The target is a CpcD-like domain-containing protein from Nostocales.

Target sequence: MTYLQALAEFFAWTFPWWGVCHLSFEPSSRTIYIHCQTPGRREAILKNATAIANLDIGVDRFIIIQPGYSDITIPHISRNTSF

Starting nanobody, numbered sequentially along the chain: QVQLQESGGGLVQAGGSLRLSCAASGSISGSYVTGWYRQAPGKEREFVAGISSSGRIYYADSVKGRFTISRDNAKNTVYLQMNSLKPEDTAVYYCAVTTYTVDEGGESVTLLYSYWGQGTQVTVSS

Backbone model:
Amino acid sequence: MTYLQALAEFFAWTFPWWGVCHLSFEPSSRTIYIHCQTPGRREAILKNATAIANLDIGVDRFIIIQPGYSDITIPHISRNTSF
Amino acid sequence: QVQLQESGGGLVQAGGSLRLSCAASGSISGSYVTGWYRQAPGKEREFVAGISSSGRIYYADSVKGRFTISRDNAKNTVYLQMNSLKPEDTAVYYCAVTTYTVDEGGESVTLLYSYWGQGTQVTVSS
Repeated sequence: MTYLQALAEFFAWTFPWWGVCHLSFEPSSRTIYIHCQTPGRREAILKNATAIANLDIGVDRFIIIQPGYSDITIPHISRNTSF
Repeated sequence: QVQLQESGGGLVQAGGSLRLSCAASGSISGSYVTGWYRQAPGKEREFVAGISSSGRIYYADSVKGRFTISRDNAKNTVYLQMNSLKPEDTAVYYCAVTTYTVDEGGESVTLLYSYWGQGTQVTVSS
């Protein structure tokens, strides 16, 4: 819950033009689902995909869902670490 | 319904300072965030700084260390102190409030309405 609230605040600041969006966390798949109603906002989401991917909040991926469109999967990208 | 009014913009020389105010009238129930955004001619509107109803603060990298956001709850006003201003800070500055709800159990969050001010011009001369 606390992490989801922090994520919601980040999204609200970063994408205030998204309109009504619903964010939920699925713990078994470690996935954040983002349901957005406004179709034109997909380009804005994609433009910021790297920032979303770099959010280090304990999930493996983010999935953007809009009615009538294919889902967008943004995998989490860990900090640049040598191995 | 919330109405927002920005003030404090103006013309200032590079290296100078300005303080913007975002005064809210009406009531905001529940959880929300307030943010400052700016739009230069021919560019997209971009995030500058934000403060949440829980007190969390976030800055864009381009202004971190130079700008400070704060809130006066008694006046229902959010401030943006802008120091060490550069010509590239020239823009119309907007404030916005976005409300959200956390579902029972904390498993999901719904982002709701965004309310925008009319903007205030900041011009930084070289």

Every structure and binding effect here was computed, and none was measured.

The first mutant paired V33L in CDR1 with S54K in CDR2, and the prediction was unfavorable. Binder V33 had rested against E9, A12 and W13 on a target helix, while binder S54 hydrogen-bonded to E9. Afterwards, the nanobody could not be placed reliably. Larger side chains may have crowded the helix, but I couldn't pin that on either mutation.

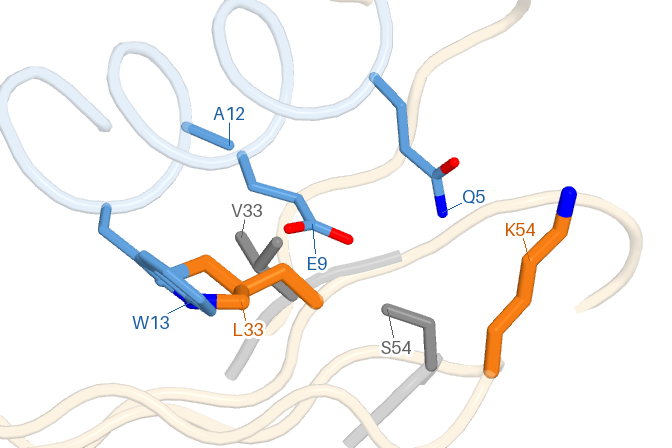
V33L and S54K with target Q5, E9, A12 and W13, showing old side chains in gray, new ones in orange and target residues in blue. Only one of the repeated predictions is pictured each time, with dashes for its possible hydrogen bonds; a bond that most other predictions lack is treated as absent in the text.

If I had to sum up the prediction for Y113D, in CDR3, in a word, it'd be better. The tyrosine had made no lasting contact, and the aspartate only grazed target G19 and V20, so the contacts didn't explain the gain. Y113D entered the working design.

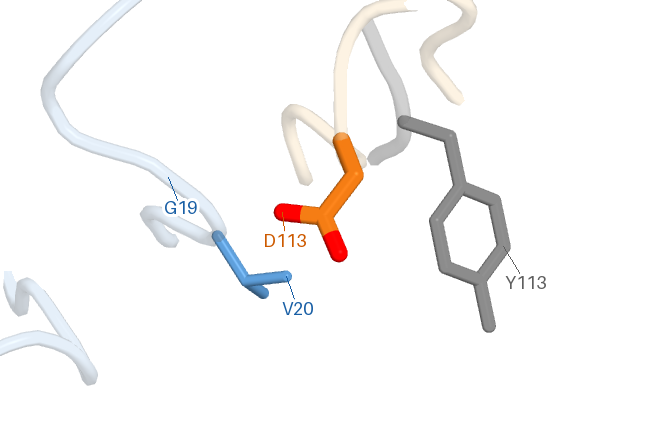
Y113D with target G19 and V20.

G50P and S52N in CDR2, with L111D and L112Y in CDR3, appeared to impair predicted binding severely. Binder L111 had nestled among target A8, F11, A12, C21 and L23, pairing its backbone with C21. Aspartate gave all that up, and binder Y112 moved into much of the space. Binder N52 still bonded to target E9 but left W13, as did P50. I suspected that a charge suited the greasy patch poorly, though the other mutations could have contributed.

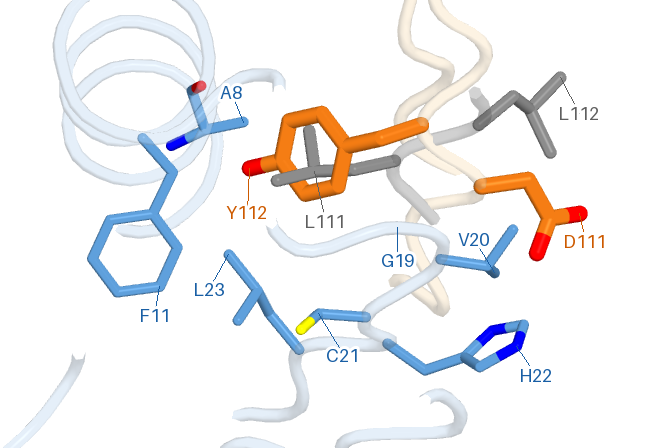
L111D and L112Y with target A8, F11, G19, V20, C21, H22 and L23.

For S53N, Y58K, T101E and D113K together, the computed verdict was no real effect. In CDR2, binder K58 kept the tyrosine's contact with target W13 but lost F10. Binder positions 53 and 101 stayed clear of the target, and K113 lost the aspartate's faint contacts. Even that charge reversal was tolerated in this company. The working design stayed as it was.

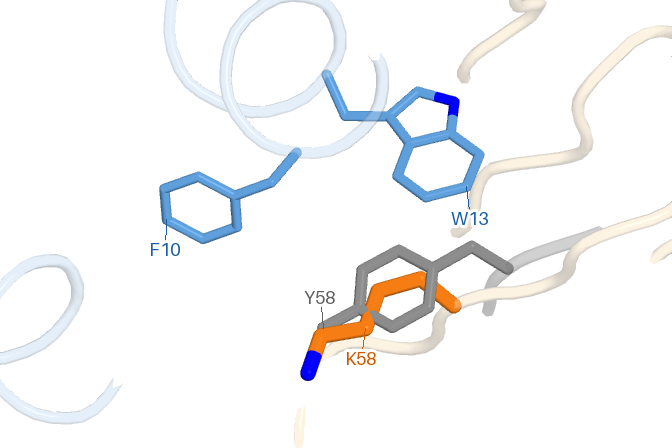
Y58K with target F10 and W13.

In a word, S52N, R56S, L112V and S114R were predicted to be worse. Binder S56 gave up the arginine's salt bridge to target E9, and binder S54 lost its bond there too. Binder R114 traded a hydrogen bond to the backbone of target P16 for one to A12. The new N52 and V112 behaved much like their predecessors, but binder L111 slipped off target F11 and L23. Losses at both E9 and the greasy patch plausibly added up.

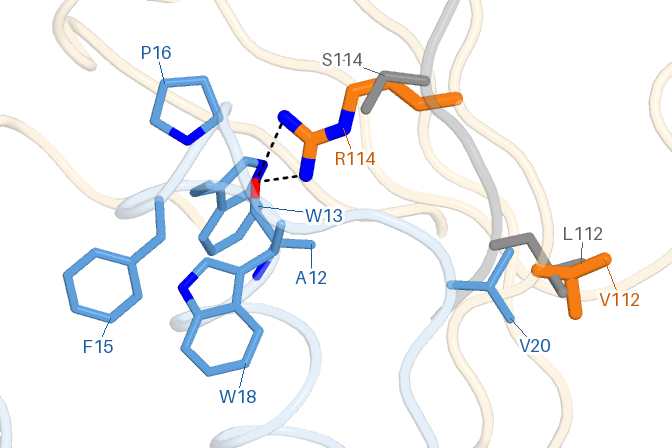
S114R and L112V with target A12, W13, F15, P16, W18 and V20.

Y100R with G106R, both in CDR3, appeared to weaken modelled binding. Binder Y100 had packed against and hydrogen-bonded to target Q5 and E9. Arginine formed a salt bridge with E9 and bonded to the Q5 backbone, but no longer packed on Q5, and binder S54 again let go of E9. Binder R106 found no partner. A new salt bridge, then, didn't guarantee a gain.

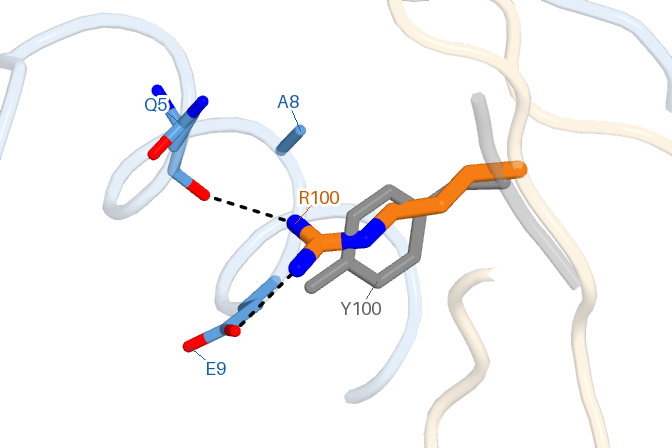
Y100R with target Q5, A8 and E9.

G35S in CDR1 with I51V in CDR2 came out unfavorable in the prediction. Both positions only brushed target W13, before and after. Nearby, however, binder T34 lost its backbone hydrogen bond to W13, and binder S52 stopped packing against it. Perhaps the pair disturbed how that tryptophan was seated.

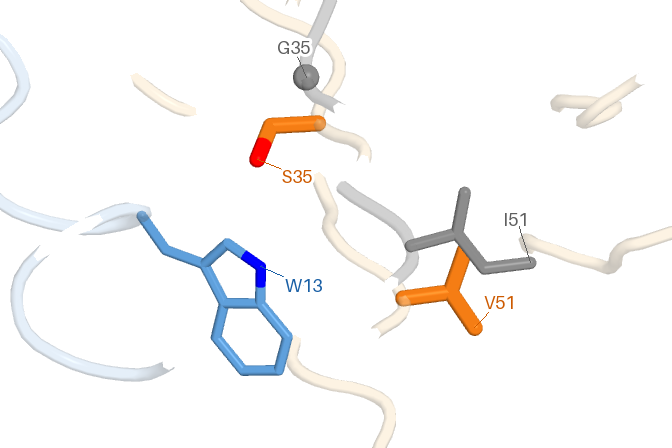
G35S and I51V with target W13.

My word for the computed effect of I51R, E104D, G106S and E107N would be better. In CDR3, binder N107 kept the glutamate's backbone pairing with F25, on a target strand, and added a hydrogen bond to the F25 backbone. Binder V102 also settled against target L4 and Q5, while R51, D104 and S106 made little or no contact. A firmer hold on the strand may have helped, though no mutation was isolated. All four joined the working design.

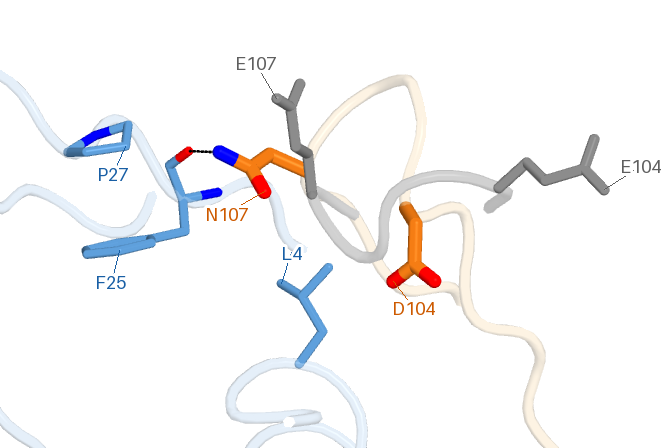
E107N and E104D with target L4, F25 and P27.

Y58I appeared to have no real effect on predicted binding. Like the earlier lysine, isoleucine kept contact with target W13 and lost F10, while binder T110 picked up a hydrogen bond to target H22. The aromatic ring seemed dispensable, but with nothing gained, the working design kept it.

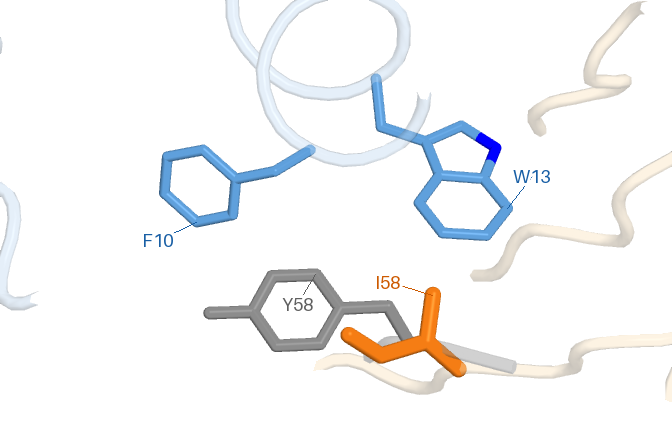
Y58I with target F10 and W13.

For T34D in CDR1 together with Y58I, the prediction was also little change. Binder D34 preserved the hydrogen bond to target W13, understandably, since that bond used the binder's backbone. Binder I58 behaved as before, and target H22 exchanged binder S108 for T110 as a partner. Neither mutation was kept.

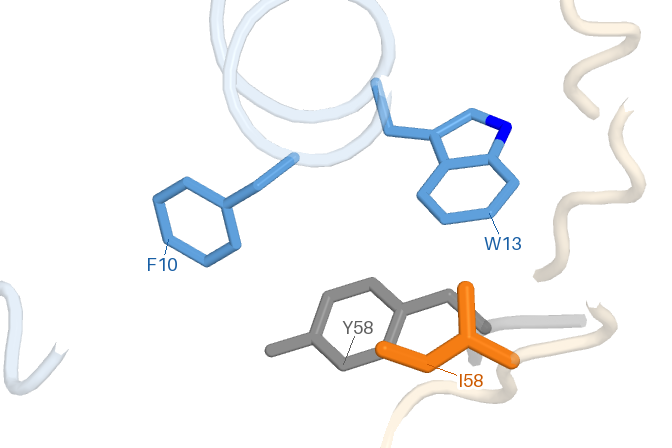
Y58I with target F10 and W13.

Summed up in a word, R56H with S114A was predicted to be better. Binder H56 replaced the salt bridge to target E9 with a hydrogen bond, and packed on M1 instead of A6 and W13. Binder A114 gave up the serine's bond to the target P16 backbone. Around them, binder S54 reached target Q5, framework R45 met target W17, and binder D113 packed on target G19. The benefit may have come from this wider resettling, and both mutations were carried forward.

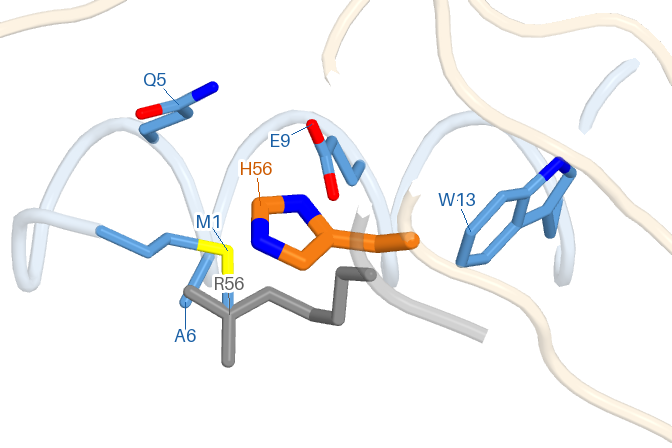
R56H with target M1, Q5, A6, E9 and W13.

L111A appeared to impair computed binding sharply. Alanine kept the backbone pairing with target C21 but lost the leucine's packing against A8, F11 and A12, and binder V109 came away from target L23. Because this mutation stood alone, it was good evidence that the leucine's side chain mattered, presumably by burying nonpolar surface between the target's helix and strand.

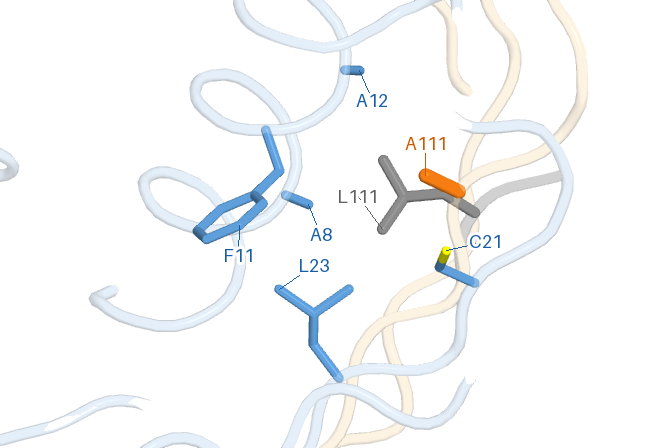
L111A with target A8, F11, A12, C21 and L23.

For S52G, the modelled effect was unfavorable. Binder S52 had hydrogen-bonded to target E9 and packed against E9 and W13, whereas glycine scarcely reached E9. The backbone bond from binder T34 to target W13 went too. The small hydroxyl side chain probably helped hold CDR2 against the helix.

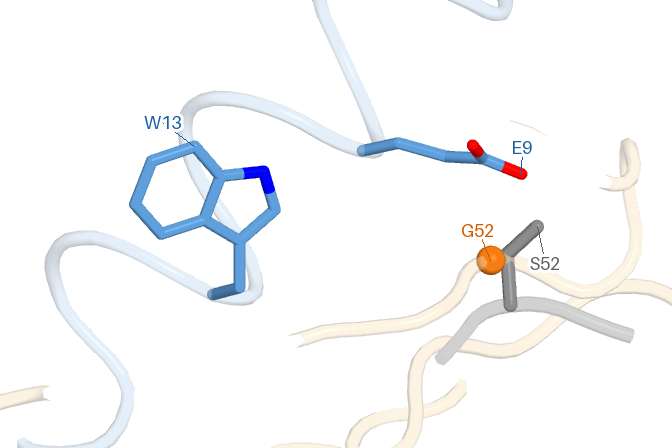
S52G with target E9 and W13.

If I had to sum up the prediction for S108D with L111F, it'd be much worse. Binder F111 kept the leucine's contacts and added packing on target C21 and L23, but binder D108 lost the serine's packing on target H22 and S24. Farther off, framework Y37 and R45 left target W17, and framework E44 lost its salt bridge to target K47. The bigger ring may have shifted the whole nanobody, though the aspartate could also have been responsible.

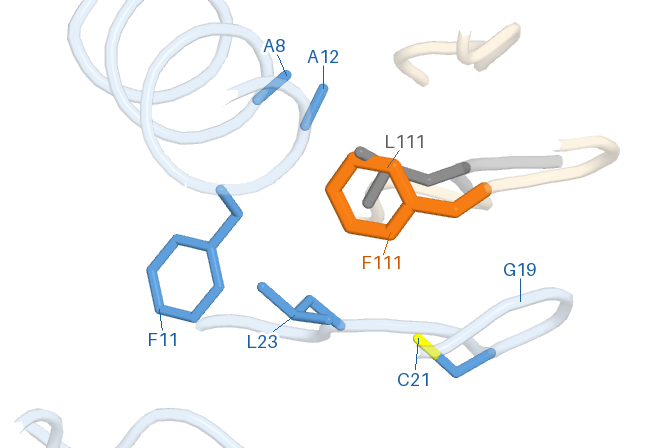
L111F with target A8, F11, A12, G19, C21 and L23.

R51Y with Y58R appeared to reduce predicted binding. Binder position 51 still only skimmed target W13. Binder R58 kept the packing on W13, reached target F10 and hydrogen-bonded to T14. Those added contacts didn't account for the decline, and the working design was unchanged.

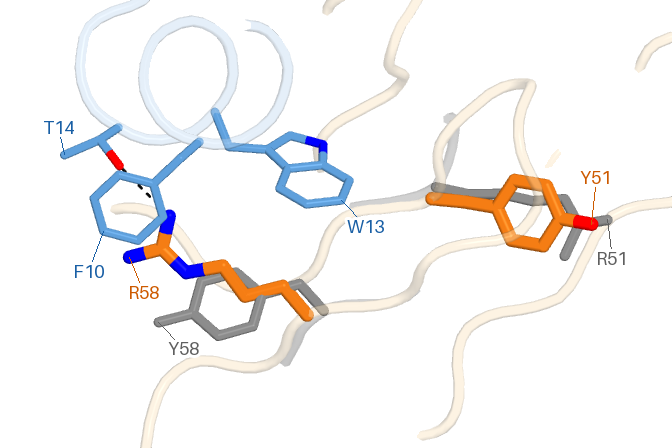
Y58R and R51Y with target F10, W13 and T14.

R51L with V102M drew an unfavorable prediction. Binder L51 remained peripheral, while M102 in CDR3 extended the valine's contact with target L4 to Q5 and A8. Meanwhile, binder Y100 lost its packing on Q5 and its hydrogen bond to target E9. Methionine may have crowded its neighbor, although this mutant, like the previous one, also lacked binder R51.

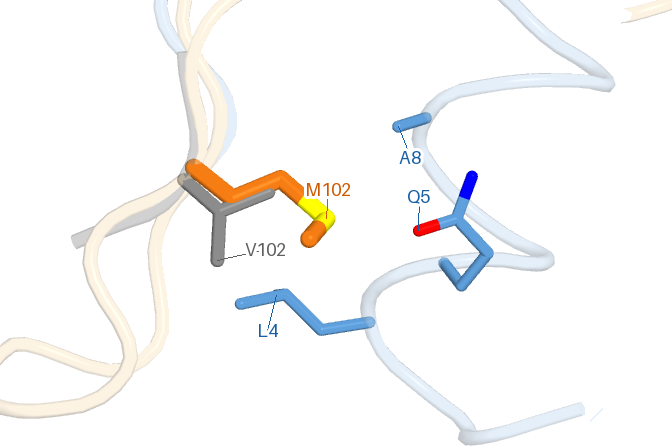
V102M with target L4, Q5 and A8.

In short, S108Y with D113R was computed to be far worse. Binder Y108 kept the packing on target H22 and S24 and added a hydrogen bond to H22. By now, binder D113 had been packing on target G19 and forming a salt bridge with R41, and arginine lost both. Charge repulsion was a plausible cause, but lysine had been tolerated before that bridge appeared, and the bulky tyrosine might have shared the blame.

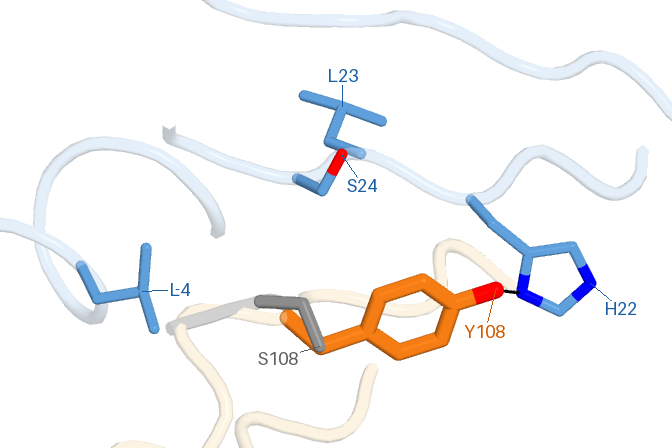
S108Y with target L4, H22, L23 and S24.

G50K, D103Y, D104Y and D113S appeared to impair modelled binding greatly. Binder K50 bonded to the backbone of target A12 and W13, but binder T34 and S52 lost their holds on W13. Binder Y104 reached target T2 and L4, while Y103 remained marginal. Binder S113 lost the salt bridge to target R41. The new contacts apparently couldn't repay those losses, and none of these mutations was kept.

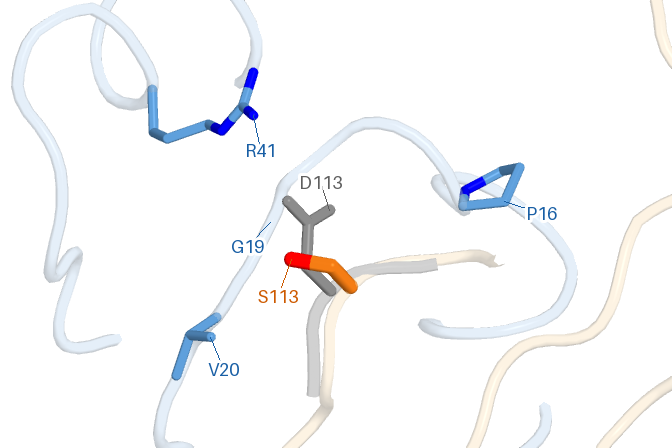
D113S with target P16, G19, V20 and R41.

The best design overall carried I51R, R56H, E104D, G106S, E107N, Y113D and S114A. It was predicted to bind far better than the starting nanobody, with a confidently modelled interface.

Final sequence: QVQLQESGGGLVQAGGSLRLSCAASGSISGSYVTGWYRQAPGKEREFVAGRSSSGHIYYADSVKGRFTISRDNAKNTVYLQMNSLKPEDTAVYYCAVTTYTVDDGSNSVTLLDAYWGQGTQVTVSS

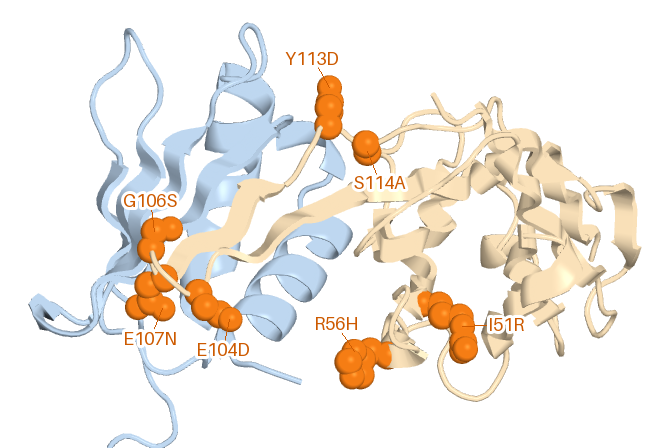
The whole final complex, with the target in pale blue, the binder in pale orange and side chains that differ from the start as orange spheres.

So what did this target want? The predictions favored a CDR3 that paired with its strand, through the backbones of binder N107, V109 and L111 against target F25, L23 and C21. They favored a medium-sized hydrophobic side chain, leucine, at binder 111, against target A8, F11 and A12, with valines at 102 and 109 covering target L4.

Along the helix, they favored neutral hydrogen-bond donors around target E9: binder S52, S54, H56 and Y100. Target W13 was held by binder V33, F47, S52 and Y58 and by the backbone of T34, with some freedom of side chain at 34 and 58. Framework Y37, R45 and W116 covered the target's P16 and W17 patch. At the edges, acidic binder D113 and E44 met target R41 and K47.

The clearest things to avoid, by these predictions, were trimming binder 111 to alanine or 52 to glycine. Mutants with a charge or ring at 111, or larger residues at 33, 35, 50, 54, 102 or 108, also fared worse, though always alongside other mutations. Added contacts often came at the cost of established ones, and the predictions favored keeping the hold on both helix and strand intact.